Side-chain substitutions in a minibinder against glycerol dehydratase

Target sequence: MVVKKPSILVYVNHPDETILKEVCAGIEEEGVLFTVEQQQQEDLQELSFEAAKNSMLGSGIGIVDDHIALQISNIAKSKNPFVFYHASKLQCRLIGANSARVVKKKPLKNL

Starting binder sequence: QSPKEKEAERLIEEAVKKIEKIRDKETKKGMQKLLKKIIKEAESVEDLIDDLEHRLSIIKRVLANQ

Co-folded model of the target and the binder:
């Protein structure tokens, strides 16, 4: 039986190319596996919530257009403090890194 | 009581105080529940300290962005 190796989920809907590139670079710099999956969900906070739930790793990322959200387990979806509209490259890089740091149990970087 | 045990107690006290500052009731409850679980299930004082430091890092980011 082949055991699927868990990875961070980056759920996307019409993602801005630059935003997606920076998020993925942030995860890669931390050395954690990730998977980008196209989704039909248009609500950013729902999208990131689904990514966190399905990952089995305690975090997940949603991207809609140039908006990004990091969902961490035990944070309420409707009051997620890590939602950034018109995200900067730096915010995307840091969100990617922090999603991986949740998995590695390392301190999160300041946003 | 060892130096490590004193540090763990300090981290627990800090976590309790910071969780109380979380505005969202659902998130506060979730963090309180997780903190209790971490304390109850820790296999060593060293593991407890590591888990508490990681949790505090997350709590601090929540407080900074709420």
């Amino acid at each position: 039986m082949v055991v699927k190796k868990p990875s961070i989920l980056v759920y996307v809907n019409h993602p801005d190319e630059t935003i997606l590139k920076e998020v993925c670079a942030g995860i890669e710099e931390e050395g954690v596996l990730f998977t980008v999956e196209q989704q039909q969900q248009e609500d950013l906070q729902e999208l990131s919530f689904e990514a966190a739930k399905n990952s089995m790793l305690g975090s997940g990322i949603g991207i809609v257009d140039d908006h990004i959200a990091l969902q961490i387990s035990n944070i309420a979806k409707s009051k997620n403090p890590f939602v950034f509209y018109h995200a900067s490259k730096l915010q995307c890089r840091l969100i990617g890194a922090n999603s991986a740091r949740v998995v590695k149990k390392k301190p999160l970087k300041n946003l | 009581q060892s130096p490590k045990e004193k540090e763990a107690e300090r981290l627990i006290e800090e976590a309790v105080k910071k969780i109380e500052k979380i505005r969202d009731k659902e998130t506060k409850k979730g963090m309180q529940k997780l903190l209790k679980k971490i304390i109850k299930e820790a296999e060593s004082v060293e593991d407890l300290i590591d888990d508490l430091e990681h949790r505090l890092s997350i709590i601090k980011r929540v407080l900074a962005n709420q």

The target was glycerol dehydratase from Massilioclostridium, possibly a single domain of it. The site comprised Ile72 on a strand, Arg101 and Val102 on a helix, and loop residues including Asn74 to Ala76, Lys79, Pro81, Phe82 and Lys105 to Leu108. The 66-residue binder met it mainly through its second and third helices. Every structure and outcome here was computed, and none was measured. Substitutions were made in the binder, and each step was compared with the baseline, the best design up to that point.

Step 1. T27N+K36S+N65K was predicted to be very harmful. Thr27 in helix 2 had rested against target Ile75 and hydrogen-bonded to the Ala76 backbone, while Asn65 in helix 3 had touched target Pro81 and Phe82. Lys36 had no stable partner. The variant could not be placed reliably, and no single substitution could be blamed.

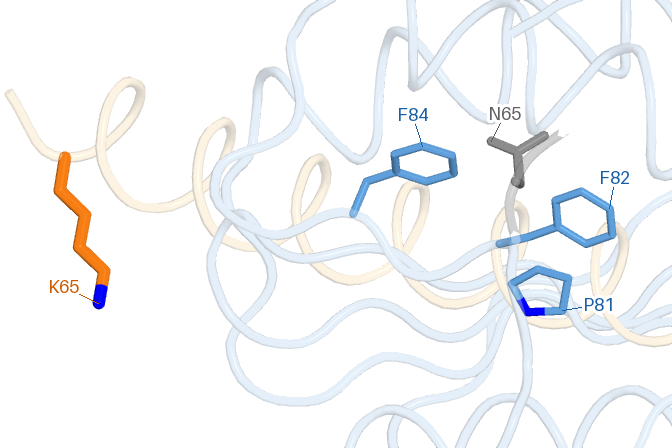
N65K, overlaid on the baseline pose near Pro81, Phe82 and Phe84, with the old side chain gray, the new one orange and target residues blue. In every panel, a dashed line is a polar contact in that particular model; a bond that most other predictions lack is treated as absent in the text.

Step 2. S57T+I58L+V62I, all in helix 3, was also predicted to be highly harmful. Ser57 had hydrogen-bonded to the backbone of target Leu108, Ile58 had fitted against Ile72 and Leu108, and Val62 against Ile75, Pro81 and Phe82. These conservative changes left no dependable pose, suggesting that shape mattered as well as hydrophobicity.

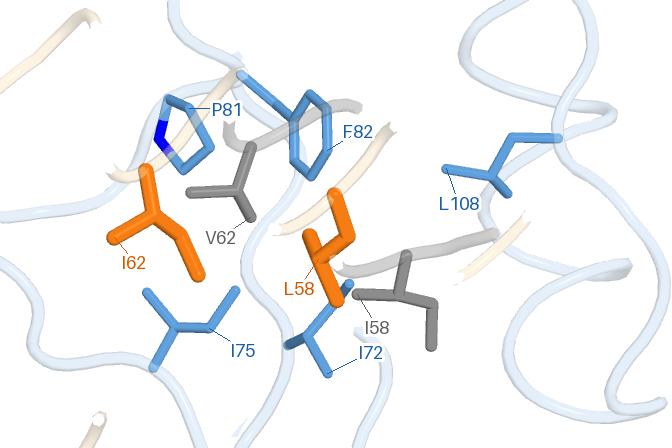
I58L and V62I beside target Ile72, Ile75, Pro81, Phe82 and Leu108.

Step 3. Q1S+D51V+R61V was predicted to be helpful and became the baseline. Arg61 had lain against target Phe82, Leu108 and Asn110, hydrogen-bonding to the last; Val61 instead met Pro81 and Phe82, a nonpolar pair suited to a small hydrophobic group. Val51 gave up the salt bridge to target Lys105, and residue 1 stayed out of contact. Binder Val62 lost Pro81 and Phe82, and Asn65 lost Phe82. Val61 plausibly outweighed these losses, but it was not tested alone.

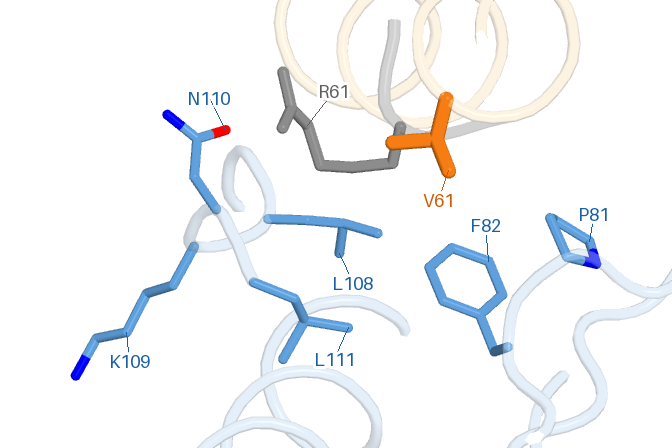
R61V near target Pro81, Phe82, Leu108 and Asn110.

Step 4. The single substitution S57D was predicted to be severely harmful. Serine had sat against target Pro107 while bonding to the Leu108 backbone. Aspartate is larger, charged and normally unable to donate a hydrogen bond, which may explain why no reliable complex emerged.

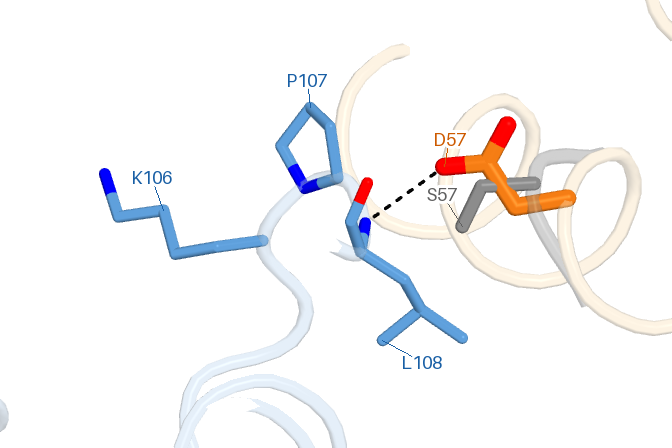
S57D beside target Lys106, Pro107 and Leu108.

Step 5. G30H, in helix 2, was predicted to do great harm. Glycine had only grazed target Asn74, and with histidine the binder's placement became uncertain. There may have been too little room for a ring.

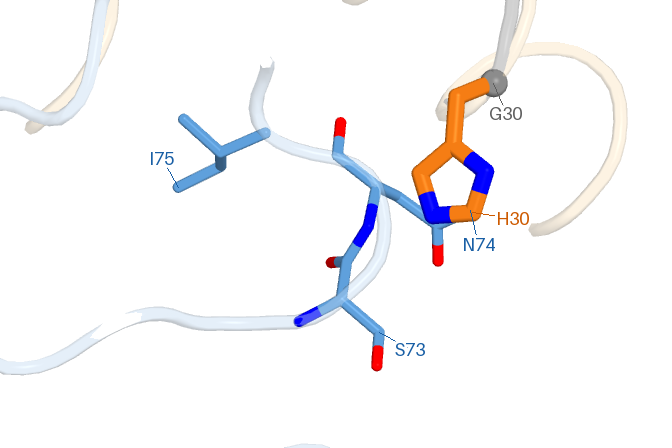
G30H, overlaid on the baseline pose near target Ser73, Asn74 and Ile75.

Step 6. For R55K, in helix 3, the prediction was strongly harmful. Arg55 had only brushed target Asn74, yet lysine, with the same charge, gave no trustworthy pose. So slight a contact did not explain the result.

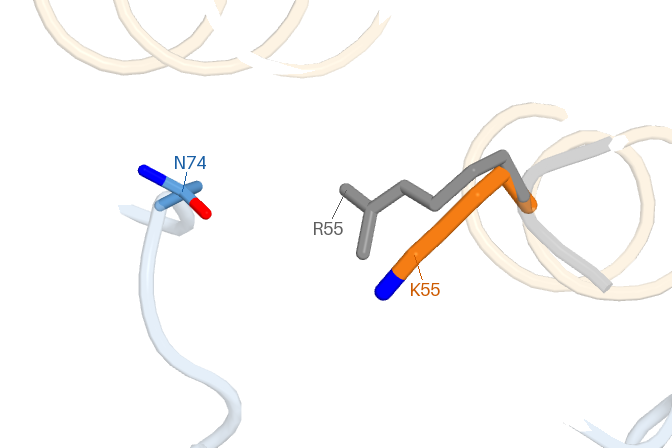
R55K next to target Asn74.

Step 7. E26D+L34I+V61I was predicted to be harmful. In helix 2, Asp26 lost the contact that glutamate had made with target Ala76, while Ile34 met Asn74 as leucine had. Ile61 kept target Pro81 and Phe82 and added Leu108, but the combination still fell short.

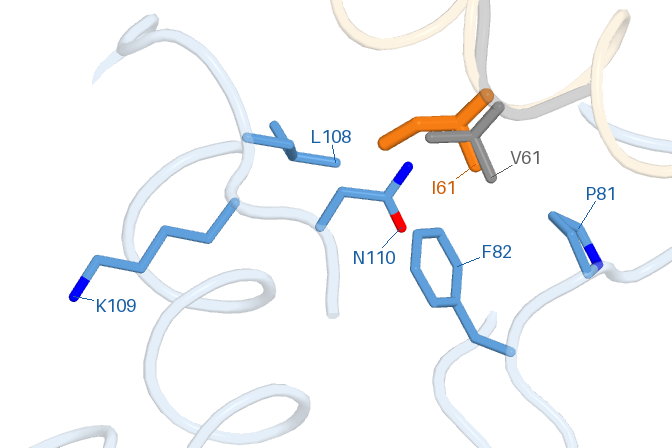
V61I among target Pro81, Phe82 and Leu108.

Step 8. On its own, E26D was likewise predicted to be harmful. Aspartate kept the charge but, one methylene shorter, again failed to hold target Ala76. Reach therefore seemed important, and this substitution might have accounted for the decline in step 7.

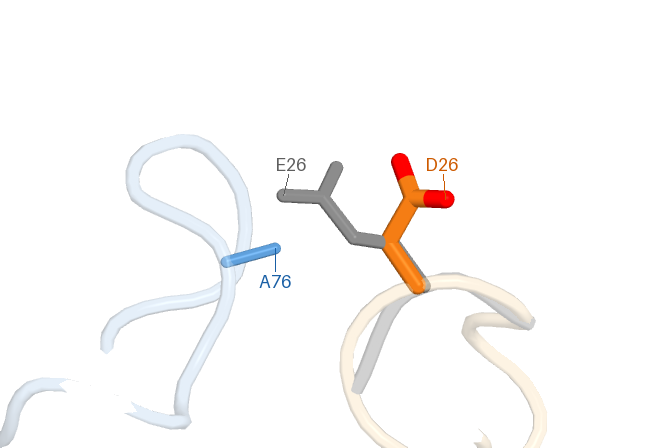
E26D near target Ala76.

Step 9. H54L, in helix 3, was predicted to be helpful and was carried into the baseline. Leucine retained histidine's contacts with target Val102, Lys105 and Lys106 but gave up a hydrogen bond to the Lys106 backbone. Binder Val51 also settled against Lys105. Valine and the hydrocarbon stems of lysines offer a nonpolar surface, which probably suited leucine better than a polar ring.

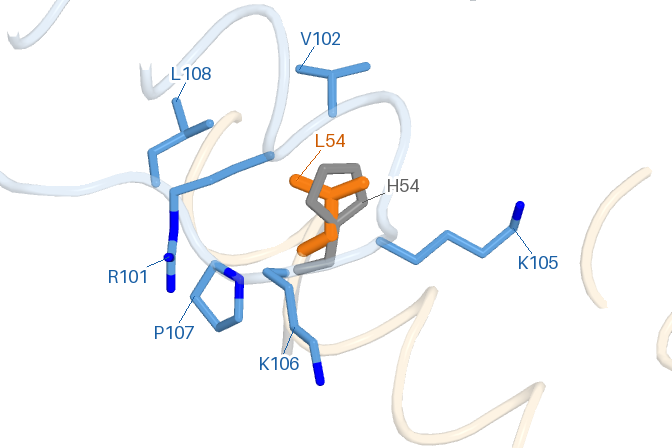
H54L facing target Val102, Lys105 and Lys106.

Step 10. I58P+V61I+N65R was predicted to be very harmful. The original residues had covered target Ile72, Leu108, Pro81 and Phe82, and the variant had no credible pose. Proline lacks the amide hydrogen needed within a helix, making it the likeliest cause, though it was not isolated.

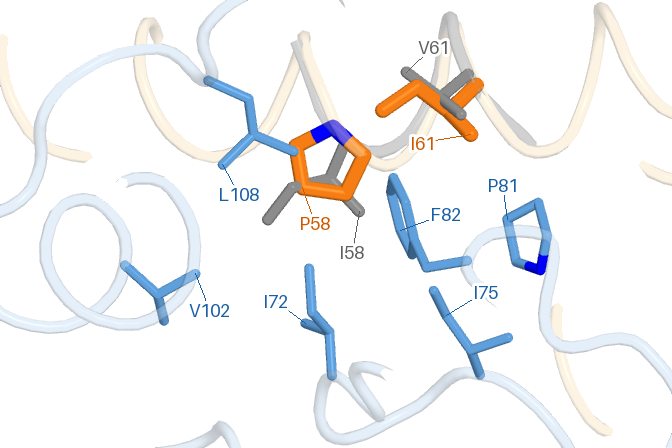
I58P and V61I, overlaid on the baseline pose near target Ile72, Pro81, Phe82 and Leu108.

Step 11. S57M+I58R+N65F was similarly predicted to be highly harmful. Methionine removed the hydroxyl beside the target's Leu108 backbone, arginine brought charge to the spot between Ile72 and Leu108, and phenylalanine added bulk near Pro81. Any of these could have caused the loss of a reliable pose.

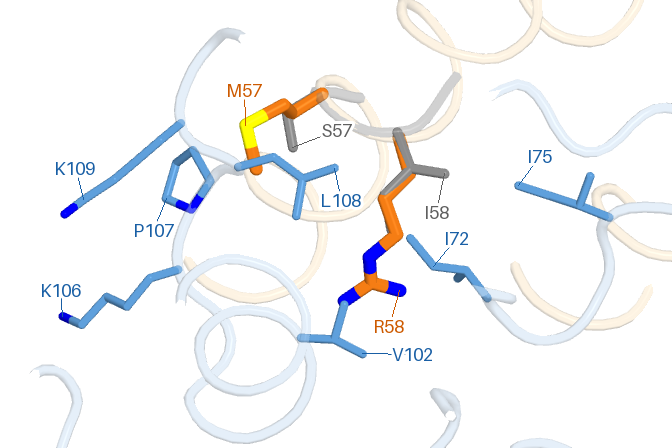
I58R and S57M, overlaid on the baseline pose near target Ile72, Pro107 and Leu108.

Step 12. With L34K+D50S+L54I, the predicted effect was severely harmful. Leu34 had leaned on target Asn74, Asp50 had skimmed Lys105, and Leu54 had covered Val102, Lys105 and Lys106. The complex became uncertain, perhaps through the new charge at 34 or the altered branching at 54.

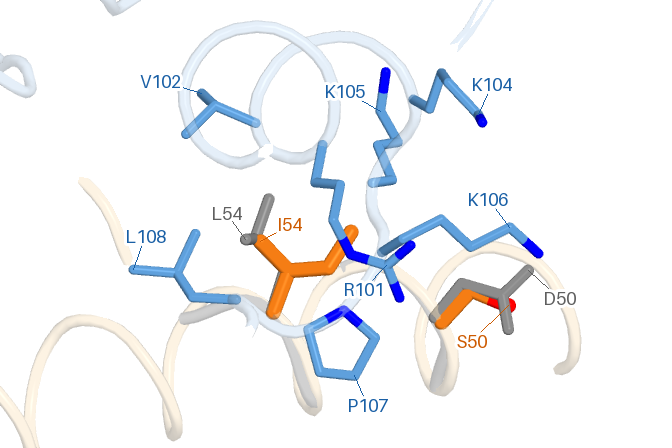
L54I and D50S, overlaid on the baseline pose near target Val102, Lys105 and Lys106.

Step 13. L34R was predicted to be very harmful. Arginine scarcely reached target Asn74, and binder Thr27 lost its contact with Ile75. A long, charged side chain may have unsettled helix 2, a reading consistent with the lysine in step 12.

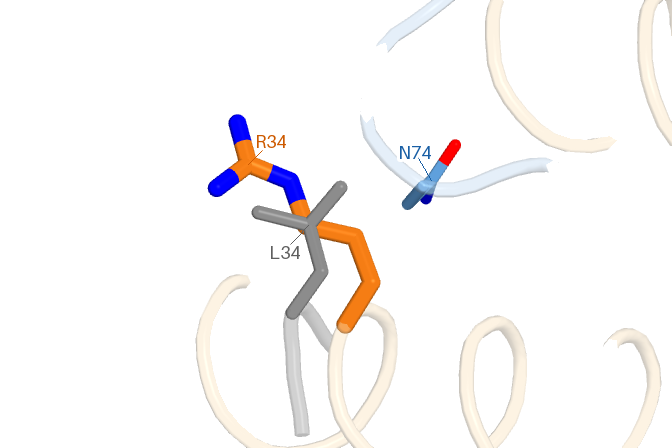
L34R beside target Asn74.

Step 14. V62L was predicted to be strongly harmful. Leucine kept target Ile75 and gained Pro81, but binder Thr27 lost both Ile75 and its hydrogen bond to Ala76, and Ser57 no longer nestled against Leu108. The extra bulk apparently bought a local contact by displacing others on both helices.

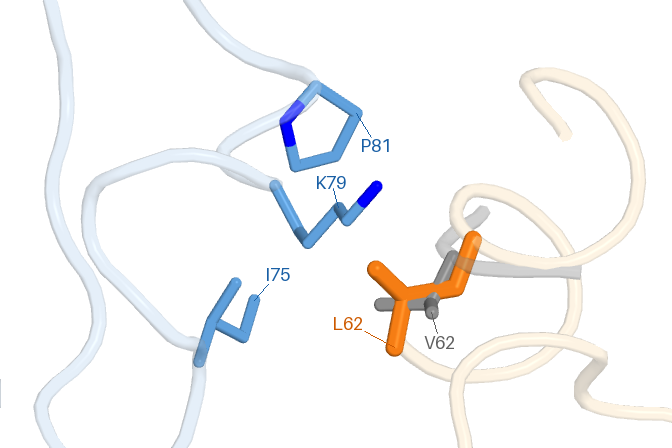
V62L near target Ile75, Lys79 and Pro81.

Step 15. R55H was predicted to cause a large loss. In this baseline Arg55 lay at the fringe of target Ile72 and Ser73, and the shorter, mostly neutral histidine yielded no dependable pose. The contacts again offered little explanation.

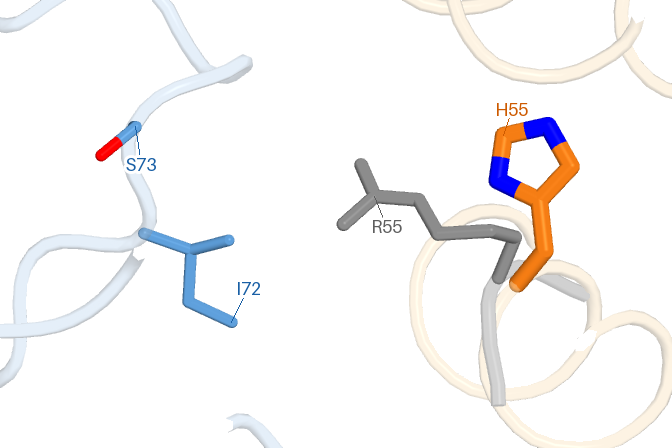
R55H near target Ile72 and Ser73.

Step 16. V51E was predicted to be helpful, and the baseline took it up. Glutamate kept valine's contact with target Lys105 and restored the salt bridge given up in step 3, its longer chain presumably supplying both nonpolar surface and charge. Elsewhere, binder Met31 gained target Asn74, while Ser57 lost its close fit against Leu108 but kept the hydrogen bond.

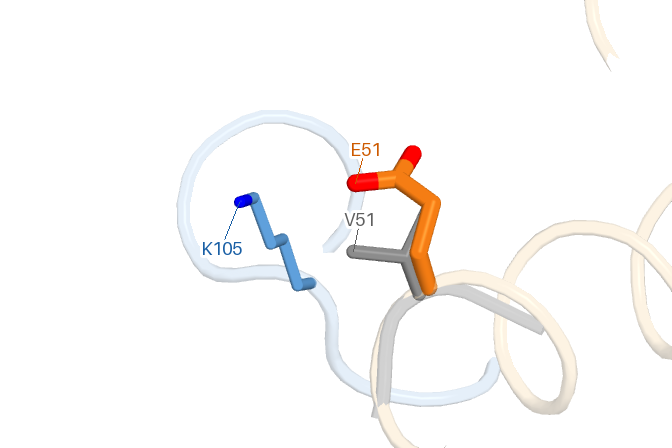
V51E beside target Lys105.

Step 17. R55K, now in the new baseline, was again predicted to be very harmful. Arginine had lightly touched target Ile72 and Val102; lysine made no lasting contact, and binder Thr27 lost Ile75. Arginine may have helped position the helices in a way that neither lysine nor histidine could, but the contacts did not establish this.

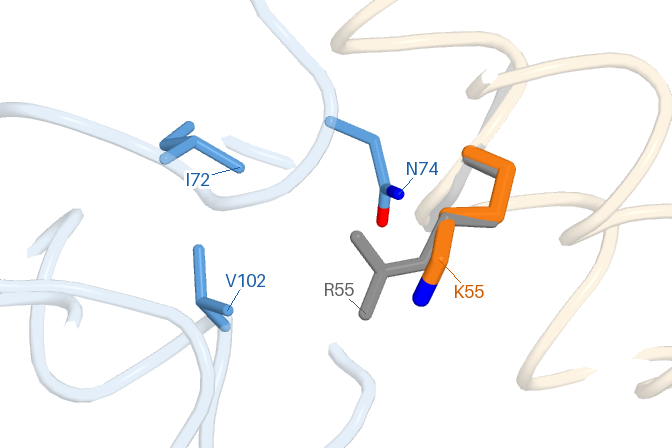
R55K near target Ile72, Asn74 and Val102.

Step 18. T27N+E46S+N65K was predicted to be harmless but no improvement, so the baseline stood. Asn27 gave up target Ile75 while hydrogen-bonding to the backbones of Ala76 and Lys79. Lys65 stayed against Pro81 and added a bond to its backbone, and residue 46 had no stable partner either way. Binder Met31 lost Asn74 and Val62 lost Ile75, so polar gains perhaps balanced lost packing. The contrast with step 1 could have reflected either the different baseline or the different accompanying substitution.

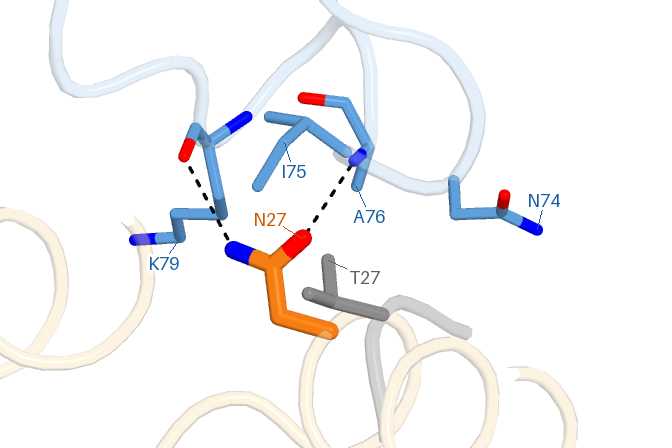
T27N among target Asn74, Ile75, Ala76 and Lys79.

The best design was that of step 16, which differed from the start by Q1S+D51E+H54L+R61V. It was predicted to be far better than the starting binder, with a confidently modelled interface.

Final binder sequence: SSPKEKEAERLIEEAVKKIEKIRDKETKKGMQKLLKKIIKEAESVEDLIDELELRLSIIKVVLANQ

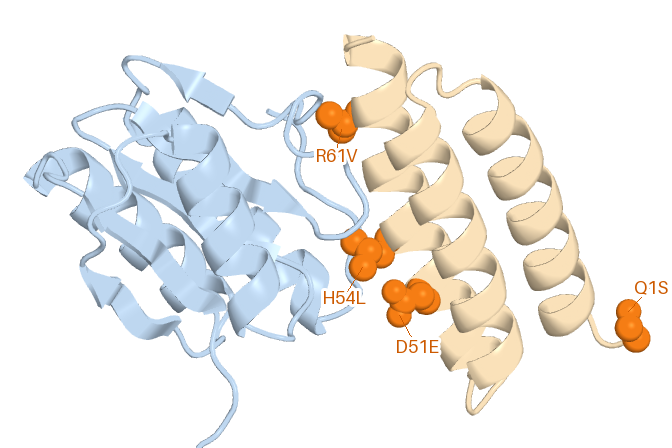
The final complex, with the target pale blue, the binder pale orange and the side chains that differ from the start as orange spheres.

Against this target, the predictions favored a closely fitted nonpolar face on helix 3: binder Leu54 against target Val102, Lys105 and Lys106, Ile58 against Ile72 and Leu108, Val61 against Pro81 and Phe82, and Val62 against Ile75. The evidence for positions 58 and 61 came only from combined substitutions. Alongside this face, they favored glutamate at 51 to pair with target Lys105, a small serine at 57 to bond with the Leu108 backbone, and arginine at 55 for reasons that remained unclear.

On helix 2, they favored Glu26 for its reach to target Ala76, a backbone hydrogen bond from residue 27, glycine at 30, and nonpolar Met31 and Leu34 along Asn74 and Ile75. They disfavored a shorter acid at 26, added bulk at 30 or 62, positive charge at 34, lysine or histidine at 55, and aspartate at 57. An added contact was no guarantee of a better predicted design, particularly when it cost contacts elsewhere.